The target was an antitoxin Xre/MbcA/ParS-like toxin-binding domain-containing protein from Mycolicibacterium.

Target sequence: MTAAHSHLVDVAQRIRESAAALGAALDAVDVYIEPSVARAVQAERNLYDRIDAEFGLLTSTEAGRRMGSKSTAPRNLAAAVRRDKALLAIARGRQTLFPGFQFGADGRPLPVIRALRELADEAGWSESAVVQWLCAPTTYLDELRPVDLLAGQPERVLDAARRAWSVRW

Starting binder sequence: SEADEEMRNEAEEKHEYLSNRLTELIELTGDGVQRALFIRTRKQVAAMFAEFFRAYPAYMRLVRANQ

Here is the predicted structure of the unmutated complex.
Amino acid sequence: MTAAHSHLVDVAQRIRESAAALGAALDAVDVYIEPSVARAVQAERNLYDRIDAEFGLLTSTEAGRRMGSKSTAPRNLAAAVRRDKALLAIARGRQTLFPGFQFGADGRPLPVIRALRELADEAGWSESAVVQWLCAPTTYLDELRPVDLLAGQPERVLDAARRAWSVRW
Amino acid sequence: SEADEEMRNEAEEKHEYLSNRLTELIELTGDGVQRALFIRTRKQVAAMFAEFFRAYPAYMRLVRANQ
Repeated sequence: MTAAHSHLVDVAQRIRESAAALGAALDAVDVYIEPSVARAVQAERNLYDRIDAEFGLLTSTEAGRRMGSKSTAPRNLAAAVRRDKALLAIARGRQTLFPGFQFGADGRPLPVIRALRELADEAGWSESAVVQWLCAPTTYLDELRPVDLLAGQPERVLDAARRAWSVRW
Repeated sequence: SEADEEMRNEAEEKHEYLSNRLTELIELTGDGVQRALFIRTRKQVAAMFAEFFRAYPAYMRLVRANQ
């Protein structure tokens, strides 16, 4: 047990040191960016800004507190719930952020989030793709946004996702 | 413990950041030699973190067995 913990801590320290050095090197890289790629990157940033303005994009600490964590490390709860497929997250740079629309009035994630995560895993969709789909009108919901039905009509949202995310072989 | 969970979460966050940044660079670069380097580096990042992601659950099983 002590030897296993020592090994784990040593591996974690090696990772921290290597990640810091590599992160600095990758931040300094200068690449040519195609104009169409640059436009796509800006469009994604604009979408996340709109999600933040409308619903909030919570940090891991904020999400943990929202769910009722009293811990000095509330981000641990957010990480655990996300790992259990009950939360959606997006990445903005070094930050992991949790859209506010997925939390119910009691602060707990809406149950439909787990069902969406499980369906997305089957369909090969990333968490960010799910978030973006939720926030855009879809013909499967008569041009309504799935996010607007998420709390009140979760079965309709799931049905729409099954149709829209069909796996094709 | 909370400290062990923080160590796990830090490792996951750093892995996710580096992987995402390398994937972004692979998609952005127009230079084939540079792209191949980023792809190789992403594999090395995955290998570096794999040791931690294997060791953490193994350690946690020992902790649970002693409770």

All structures and outcomes were computed rather than measured, so each statement about binding is a prediction drawn from a modelled interface.

## Variant 1: N9T and Y17W

With N9T and Y17W in the binder's first helix, the modelled interface improved over the starting design. T9 kept the hydrogen bond to target N76 and the packing on A79, and exchanged a hydrogen bond to R83 for packing on R75. W17 gave up the tyrosine's hydrogen bond to target D27 and lay against G23 and R94. A broad indole may suit this surface of glycine and arginine, although neither mutation was isolated. This variant became the template.

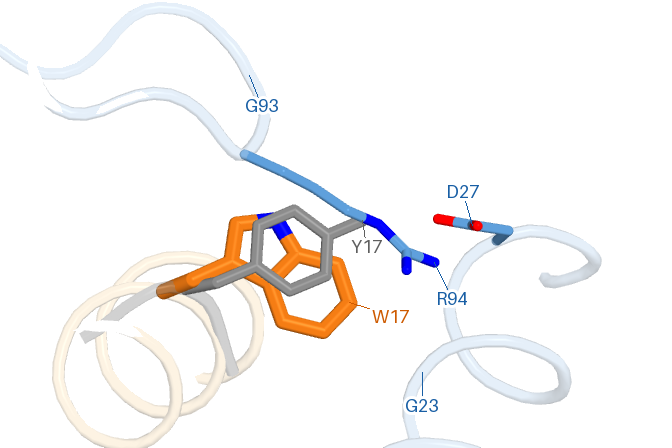
Y17W near target G23, D27, G93 and R94, with the old side chain in gray, the new one in orange and target residues in blue. The close-ups each come from a single predicted structure, whose polar contacts are dashed; some don't hold up in repeat predictions, and the text doesn't count them.

## Variant 2: A11M and E13L

A11M and E13L left predicted binding essentially unchanged. M11 reached target A12 and I15, where alanine had made no steady contact, while binder F52 lost its contact with I15. L13 traded a salt bridge with target R75 for packing on T96. The gains and losses may have cancelled, and the template was retained.

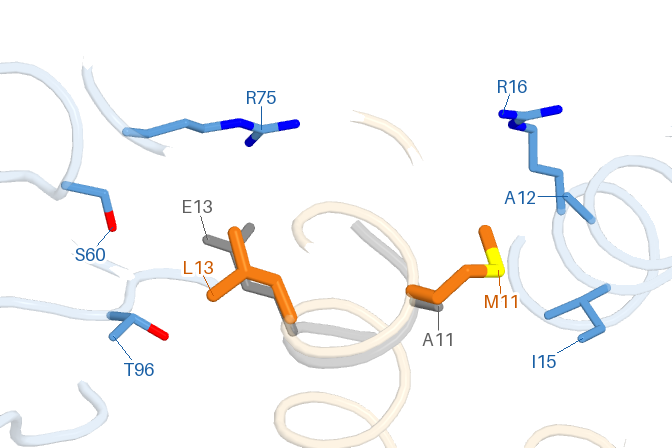
E13L and A11M with target A12, I15, R16, R75 and T96.

## Variant 3: K14E and E27Y

The variant carrying K14E and E27Y was predicted to bind far more weakly than the template. E14 still packed on target A19 and added a salt bridge with R94. Y27 met target V37, where the glutamate had lacked a steady partner. These apparently useful contacts did not explain the result, and the pair was not carried forward.

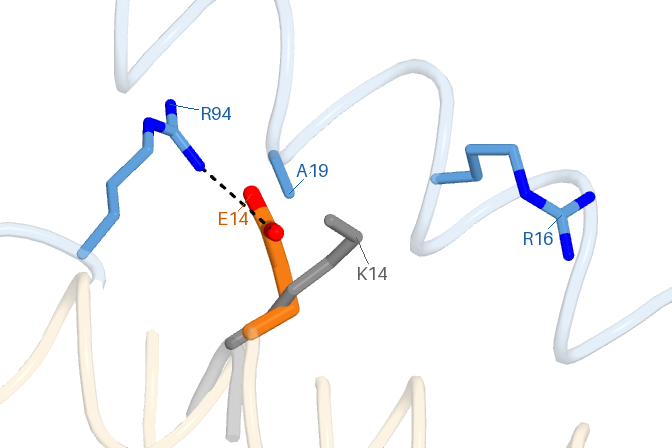
K14E with target R16, A19 and R94.

## Variant 4: W17Y and A55V

The reversion W17Y, combined with A55V, was computed to be unfavorable. Y17 recovered its hydrogen bond to target D27 and its packing on G93 but lost G23. In the second helix, V55 packed on target H7 and L8, which alanine had only grazed. Together with variant 1, this suggested a preference for tryptophan at position 17, though V55 could also have been responsible. The template stood.

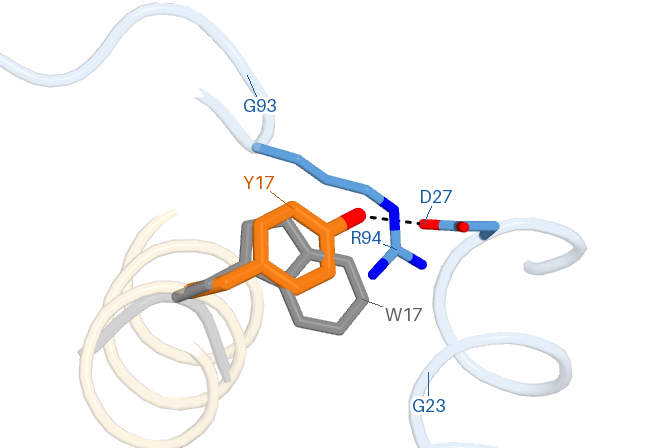
W17Y with target G23, D27, G93 and R94.

## Variant 5: T9Y, K14I and F52W

On introduction of T9Y, K14I and F52W, the modelled interface deteriorated sharply, and the variant was discarded. It could not be placed reliably on the target. In the template, binder T9 hydrogen-bonded to target N76, K14 rested on A19, and F52 fitted against L8, V11, A12 and I15. Larger rings at positions 9 and 52 may have crowded these sites, but the cause remained unresolved.

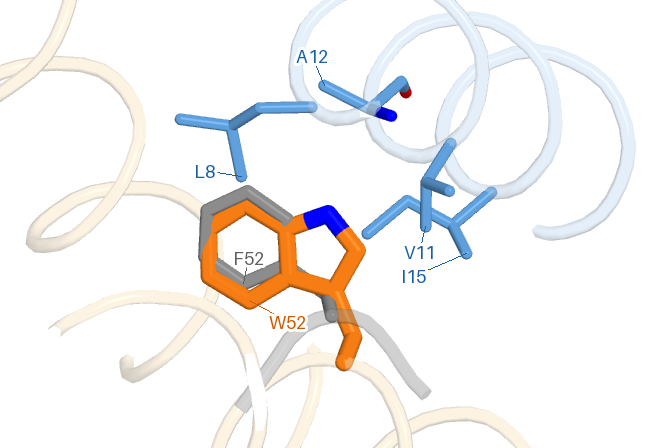
F52W, laid onto the template's pose, with target L8, V11, A12 and I15.

## Variant 6: L22I and T41V

Weaker binding was predicted for L22I with T41V. Binder I22 still packed on target L26, V41 still packed on target L22, and binder F38 gained a contact with target V31. The contacts offered no explanation, although isoleucine's branching near the backbone generally suits a helix less well than leucine does. Neither mutation was kept.

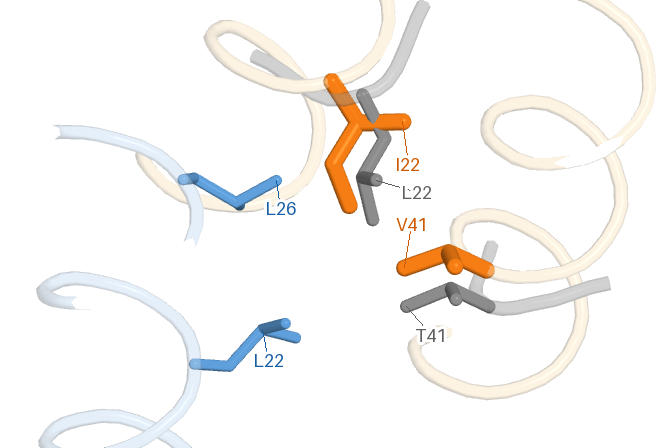
Binder mutations L22I and T41V with target L22 and L26.

## Variant 7: A11M, K14E and D31S

The combination of A11M, K14E and D31S was predicted to bind more tightly. M11 again covered target A12 and I15, with binder F52 losing I15. E14 left target A19 and formed a salt bridge with R94, placing a complementary charge where lysine had carried a like one. Loop position 31 made no steady target contact before or after.

The new packing and charge pairing plausibly helped, but A11M and K14E had each appeared earlier, with other partners, without a net gain. All three mutations entered the template.

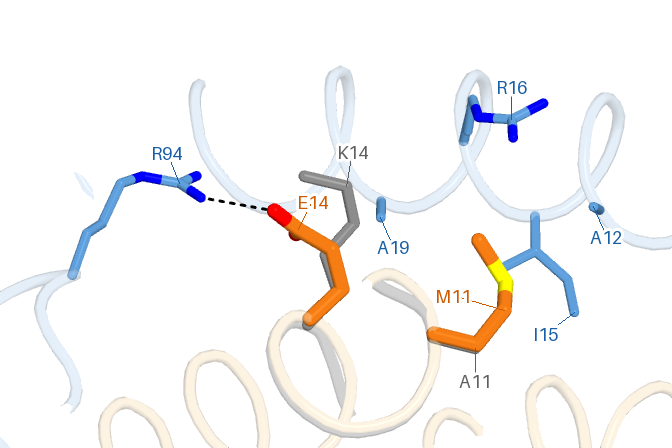
K14E and A11M with target A12, I15, R16, A19 and R94.

## Variant 8: E2D, L18I and F52L

E2D, L18I and F52L together were computed to be strongly unfavorable, and the template was unchanged. No dependable binding arrangement emerged. Binder E2 had hydrogen-bonded to target S71 and T72, L18 had packed on A19 and L22, and F52 on L8, V11 and A12. Each replacement kept the charge or hydrophobicity but altered reach or shape, suggesting that at least one site required a close fit.

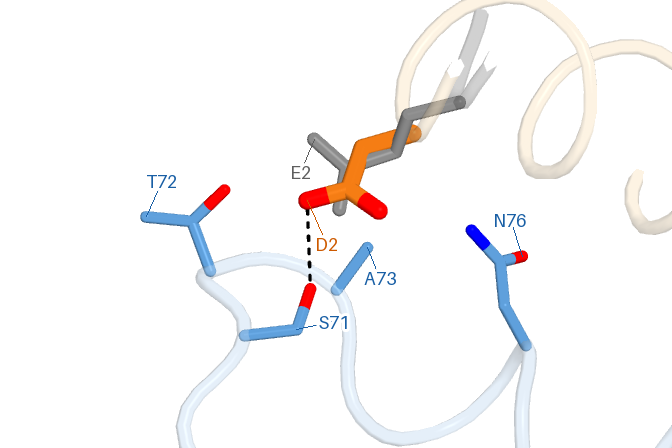
E2D with target S71, T72, A73 and N76.

## Variant 9: M7Q and L25M

The modelled interface deteriorated with M7Q and L25M. Methionine at binder position 7 had packed on target L8, V9 and A12, whereas glutamine retained only A12. M25 stayed on target L26 and shifted from V31 to V29, and binder F52 lost target V11. A polar amide was probably a poor match for the hydrophobic patch at position 7, though its effect was not separated from that of L25M. The pair was dropped.

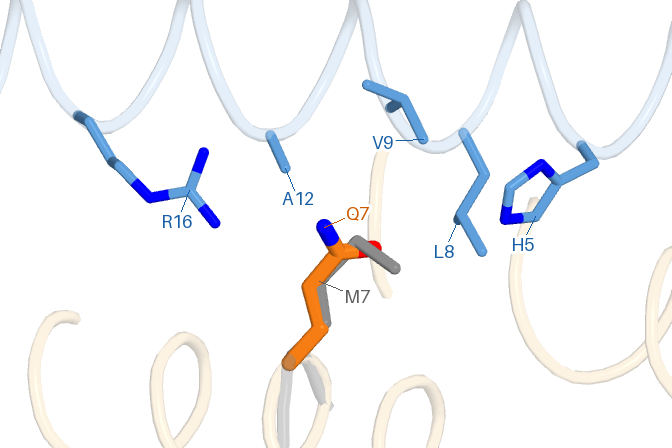
M7Q with target H5, L8, V9, A12 and R16.

## Variant 10: E5T and E12M

E5T with E12M was predicted to bind much more weakly and was not adopted. T5 packed on target N76 as the glutamate had. M12, however, made only marginal contact with target R83, which had formed a salt bridge with E12. Losing this pairing was a likely cause, particularly as binder R8 placed a like charge near R83.

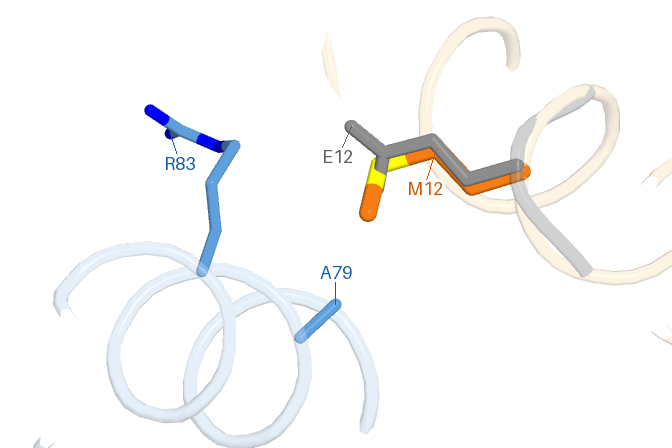
E12M with target A79 and R83.

## Variant 11: E2M, W17R and F38W

After E2M, W17R and F38W, the modelled interface deteriorated markedly. M2 lost the hydrogen bonds to target S71, T72 and N76. R17 brought a positive charge beside target R94, and the salt bridge between binder E14 and R94 disappeared. W38 added packing on target L26 to that on V29. Lost hydrogen bonds and charge repulsion probably outweighed any benefit of the larger ring. The template was kept.

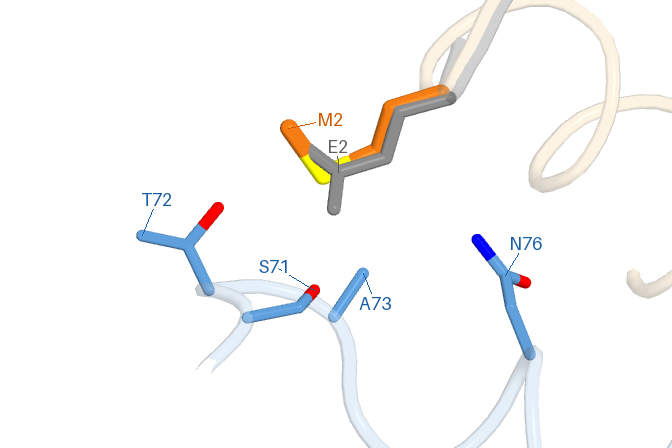
E2M with target S71, T72, A73 and N76.

## Variant 12: T9S and F52V

The pairing of T9S and F52V was computed to be highly unfavorable and was set aside. The binder's position on the target became uncertain. Serine lacked the methyl group of T9, which had packed on target R75 and A79, and valine was much smaller than the ring that had covered target L8, V11 and A12. Either site may have been underfilled.

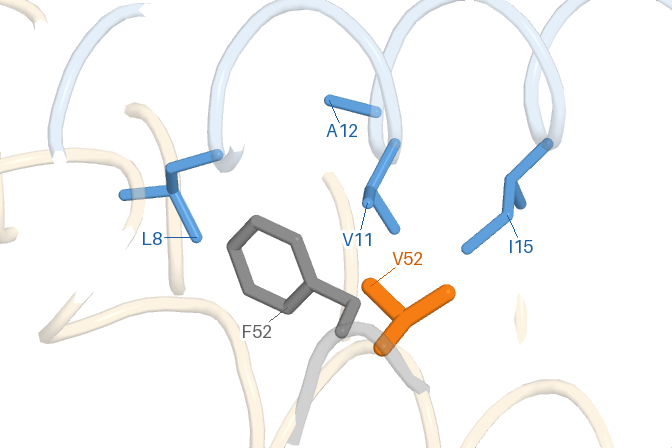
F52V, laid onto the template's pose, with target L8, V11, A12 and I15.

## Variant 13: E5Q, E13G and F38Q

Far weaker binding was predicted for E5Q, E13G and F38Q, so the template remained. The model gave no trustworthy placement. Previously, binder E5 had packed on target N76, E13 had paired with R75, and F38 had packed on V29. Glycine may have destabilized the first helix, and glutamine at position 38 put a polar group at a hydrophobic site, but these possibilities could not be distinguished.

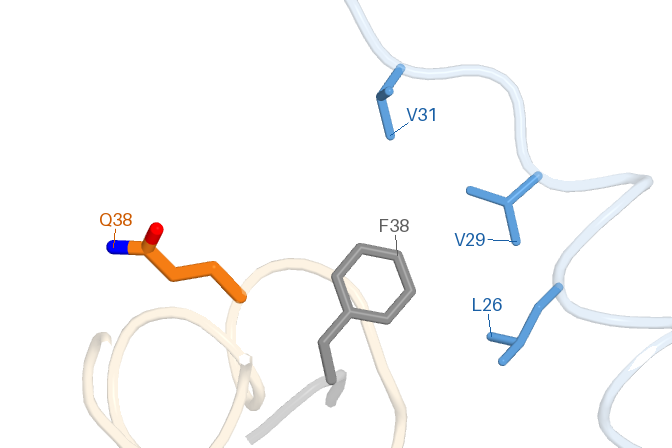
F38Q, laid onto the template's pose, with target L26, V29 and V31.

## Variant 14: E2Q, N20R and F52Y

E2Q, N20R and F52Y were jointly computed to be unfavorable. Q2 kept the hydrogen bonds to target S71 and T72 but lost the backbone bond to N76, and binder E6 lost its salt bridge with target R75. R20 packed on target A91, which asparagine had scarcely reached, and hydrogen-bonded to the G93 backbone. Y52 retained the phenylalanine's contacts. Making the binder less negative near the target's arginines may have been costly, as may adding a hydroxyl at the hydrophobic patch. None of the mutations was kept.

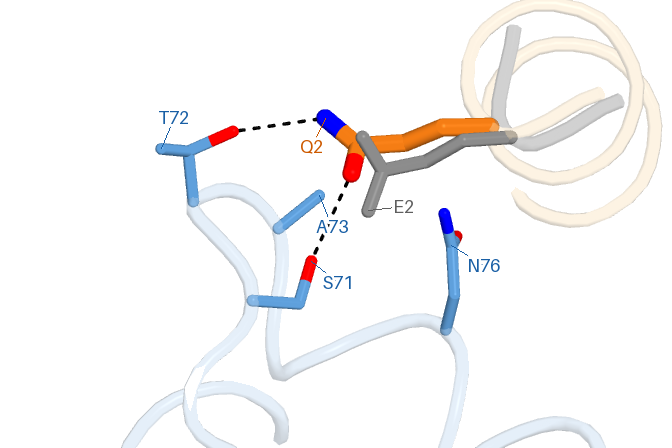
E2Q with target S71, T72, A73 and N76.

## Variant 15: E13L and E27Y

When E13L and E27Y were combined, the modelled interface improved. L13 replaced the salt bridge to target R75 with packing on R75 and T96, and Y27 gained a contact with target V37. Elsewhere, binder W17 lost target G23 but hydrogen-bonded to T96, and binder V63 reached target M1.

Leucine may have suited the nonpolar stem of R75, whose charge was still paired with binder E6. Neither mutation had yielded a gain in its earlier combination, so any benefit appeared to depend on context. This variant became the template.

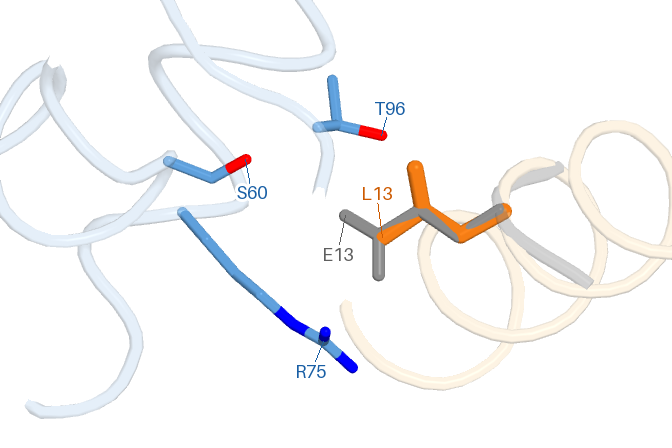
E13L with target S60, R75 and T96.

## Variant 16: M11W and V63F

With M11W and V63F, the binder was predicted to bind far more weakly, and both were rejected. No convincing complex was obtained. Binder M11 had packed on target A12 and I15, and V63 on M1. A rigid indole may not have fitted where flexible methionine did, although a contribution from F63 could not be excluded.

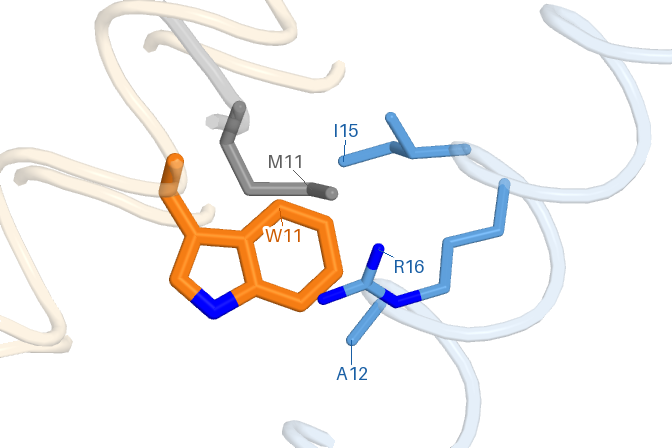
M11W with target A12, I15 and R16.

## Best design and target preferences

Variant 15 was the best design overall, with a confidently modelled interface and much tighter predicted binding than the starting design. It carried N9T, A11M, E13L, K14E, Y17W, E27Y and D31S.

Final sequence: SEADEEMRTEMELEHEWLSNRLTELIYLTGSGVQRALFIRTRKQVAAMFAEFFRAYPAYMRLVRANQ

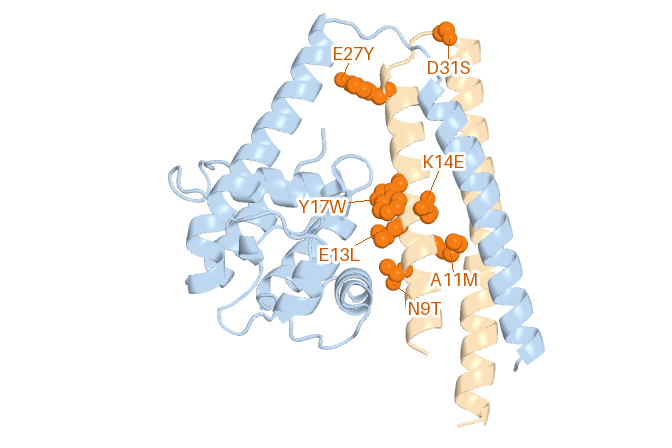
The whole final complex, with the target in pale blue, the binder in pale orange and side chains that differ from the start as orange spheres.

Because mutations were always combined, preferences at single positions remained inferences. The predictions favored well-fitting hydrophobic side chains along the target's N-terminal helix. Binder M7, M11, M48, F49, F52, Y56 and Y59 covered the stretch from target A4 to S18, while binder L18, L22, L25 and F38 covered target A19 to V29, and Y27 reached V37.

Opposite the target's arginines, the predictions favored glutamates, with binder E6, E10, E12, E14, E16 and E51 pairing with R75, R16, R83, R94, R82 and R14, respectively. Nearby, they favored threonine at binder position 9 for packing and a hydrogen bond to target N76, leucine at 13 and tryptophan at 17 against the R75, R94 and T96 surface, and glutamate at 2 to hydrogen-bond with S71 and T72.

The predictions argued against a positive charge beside target R94, loss of the acid at binder position 12, polar residues at 7 or 38, glycine at 13 and tryptophan at 11. Every variant that replaced binder E2 or F52 was predicted to bind more weakly, even when the replacement was chemically similar.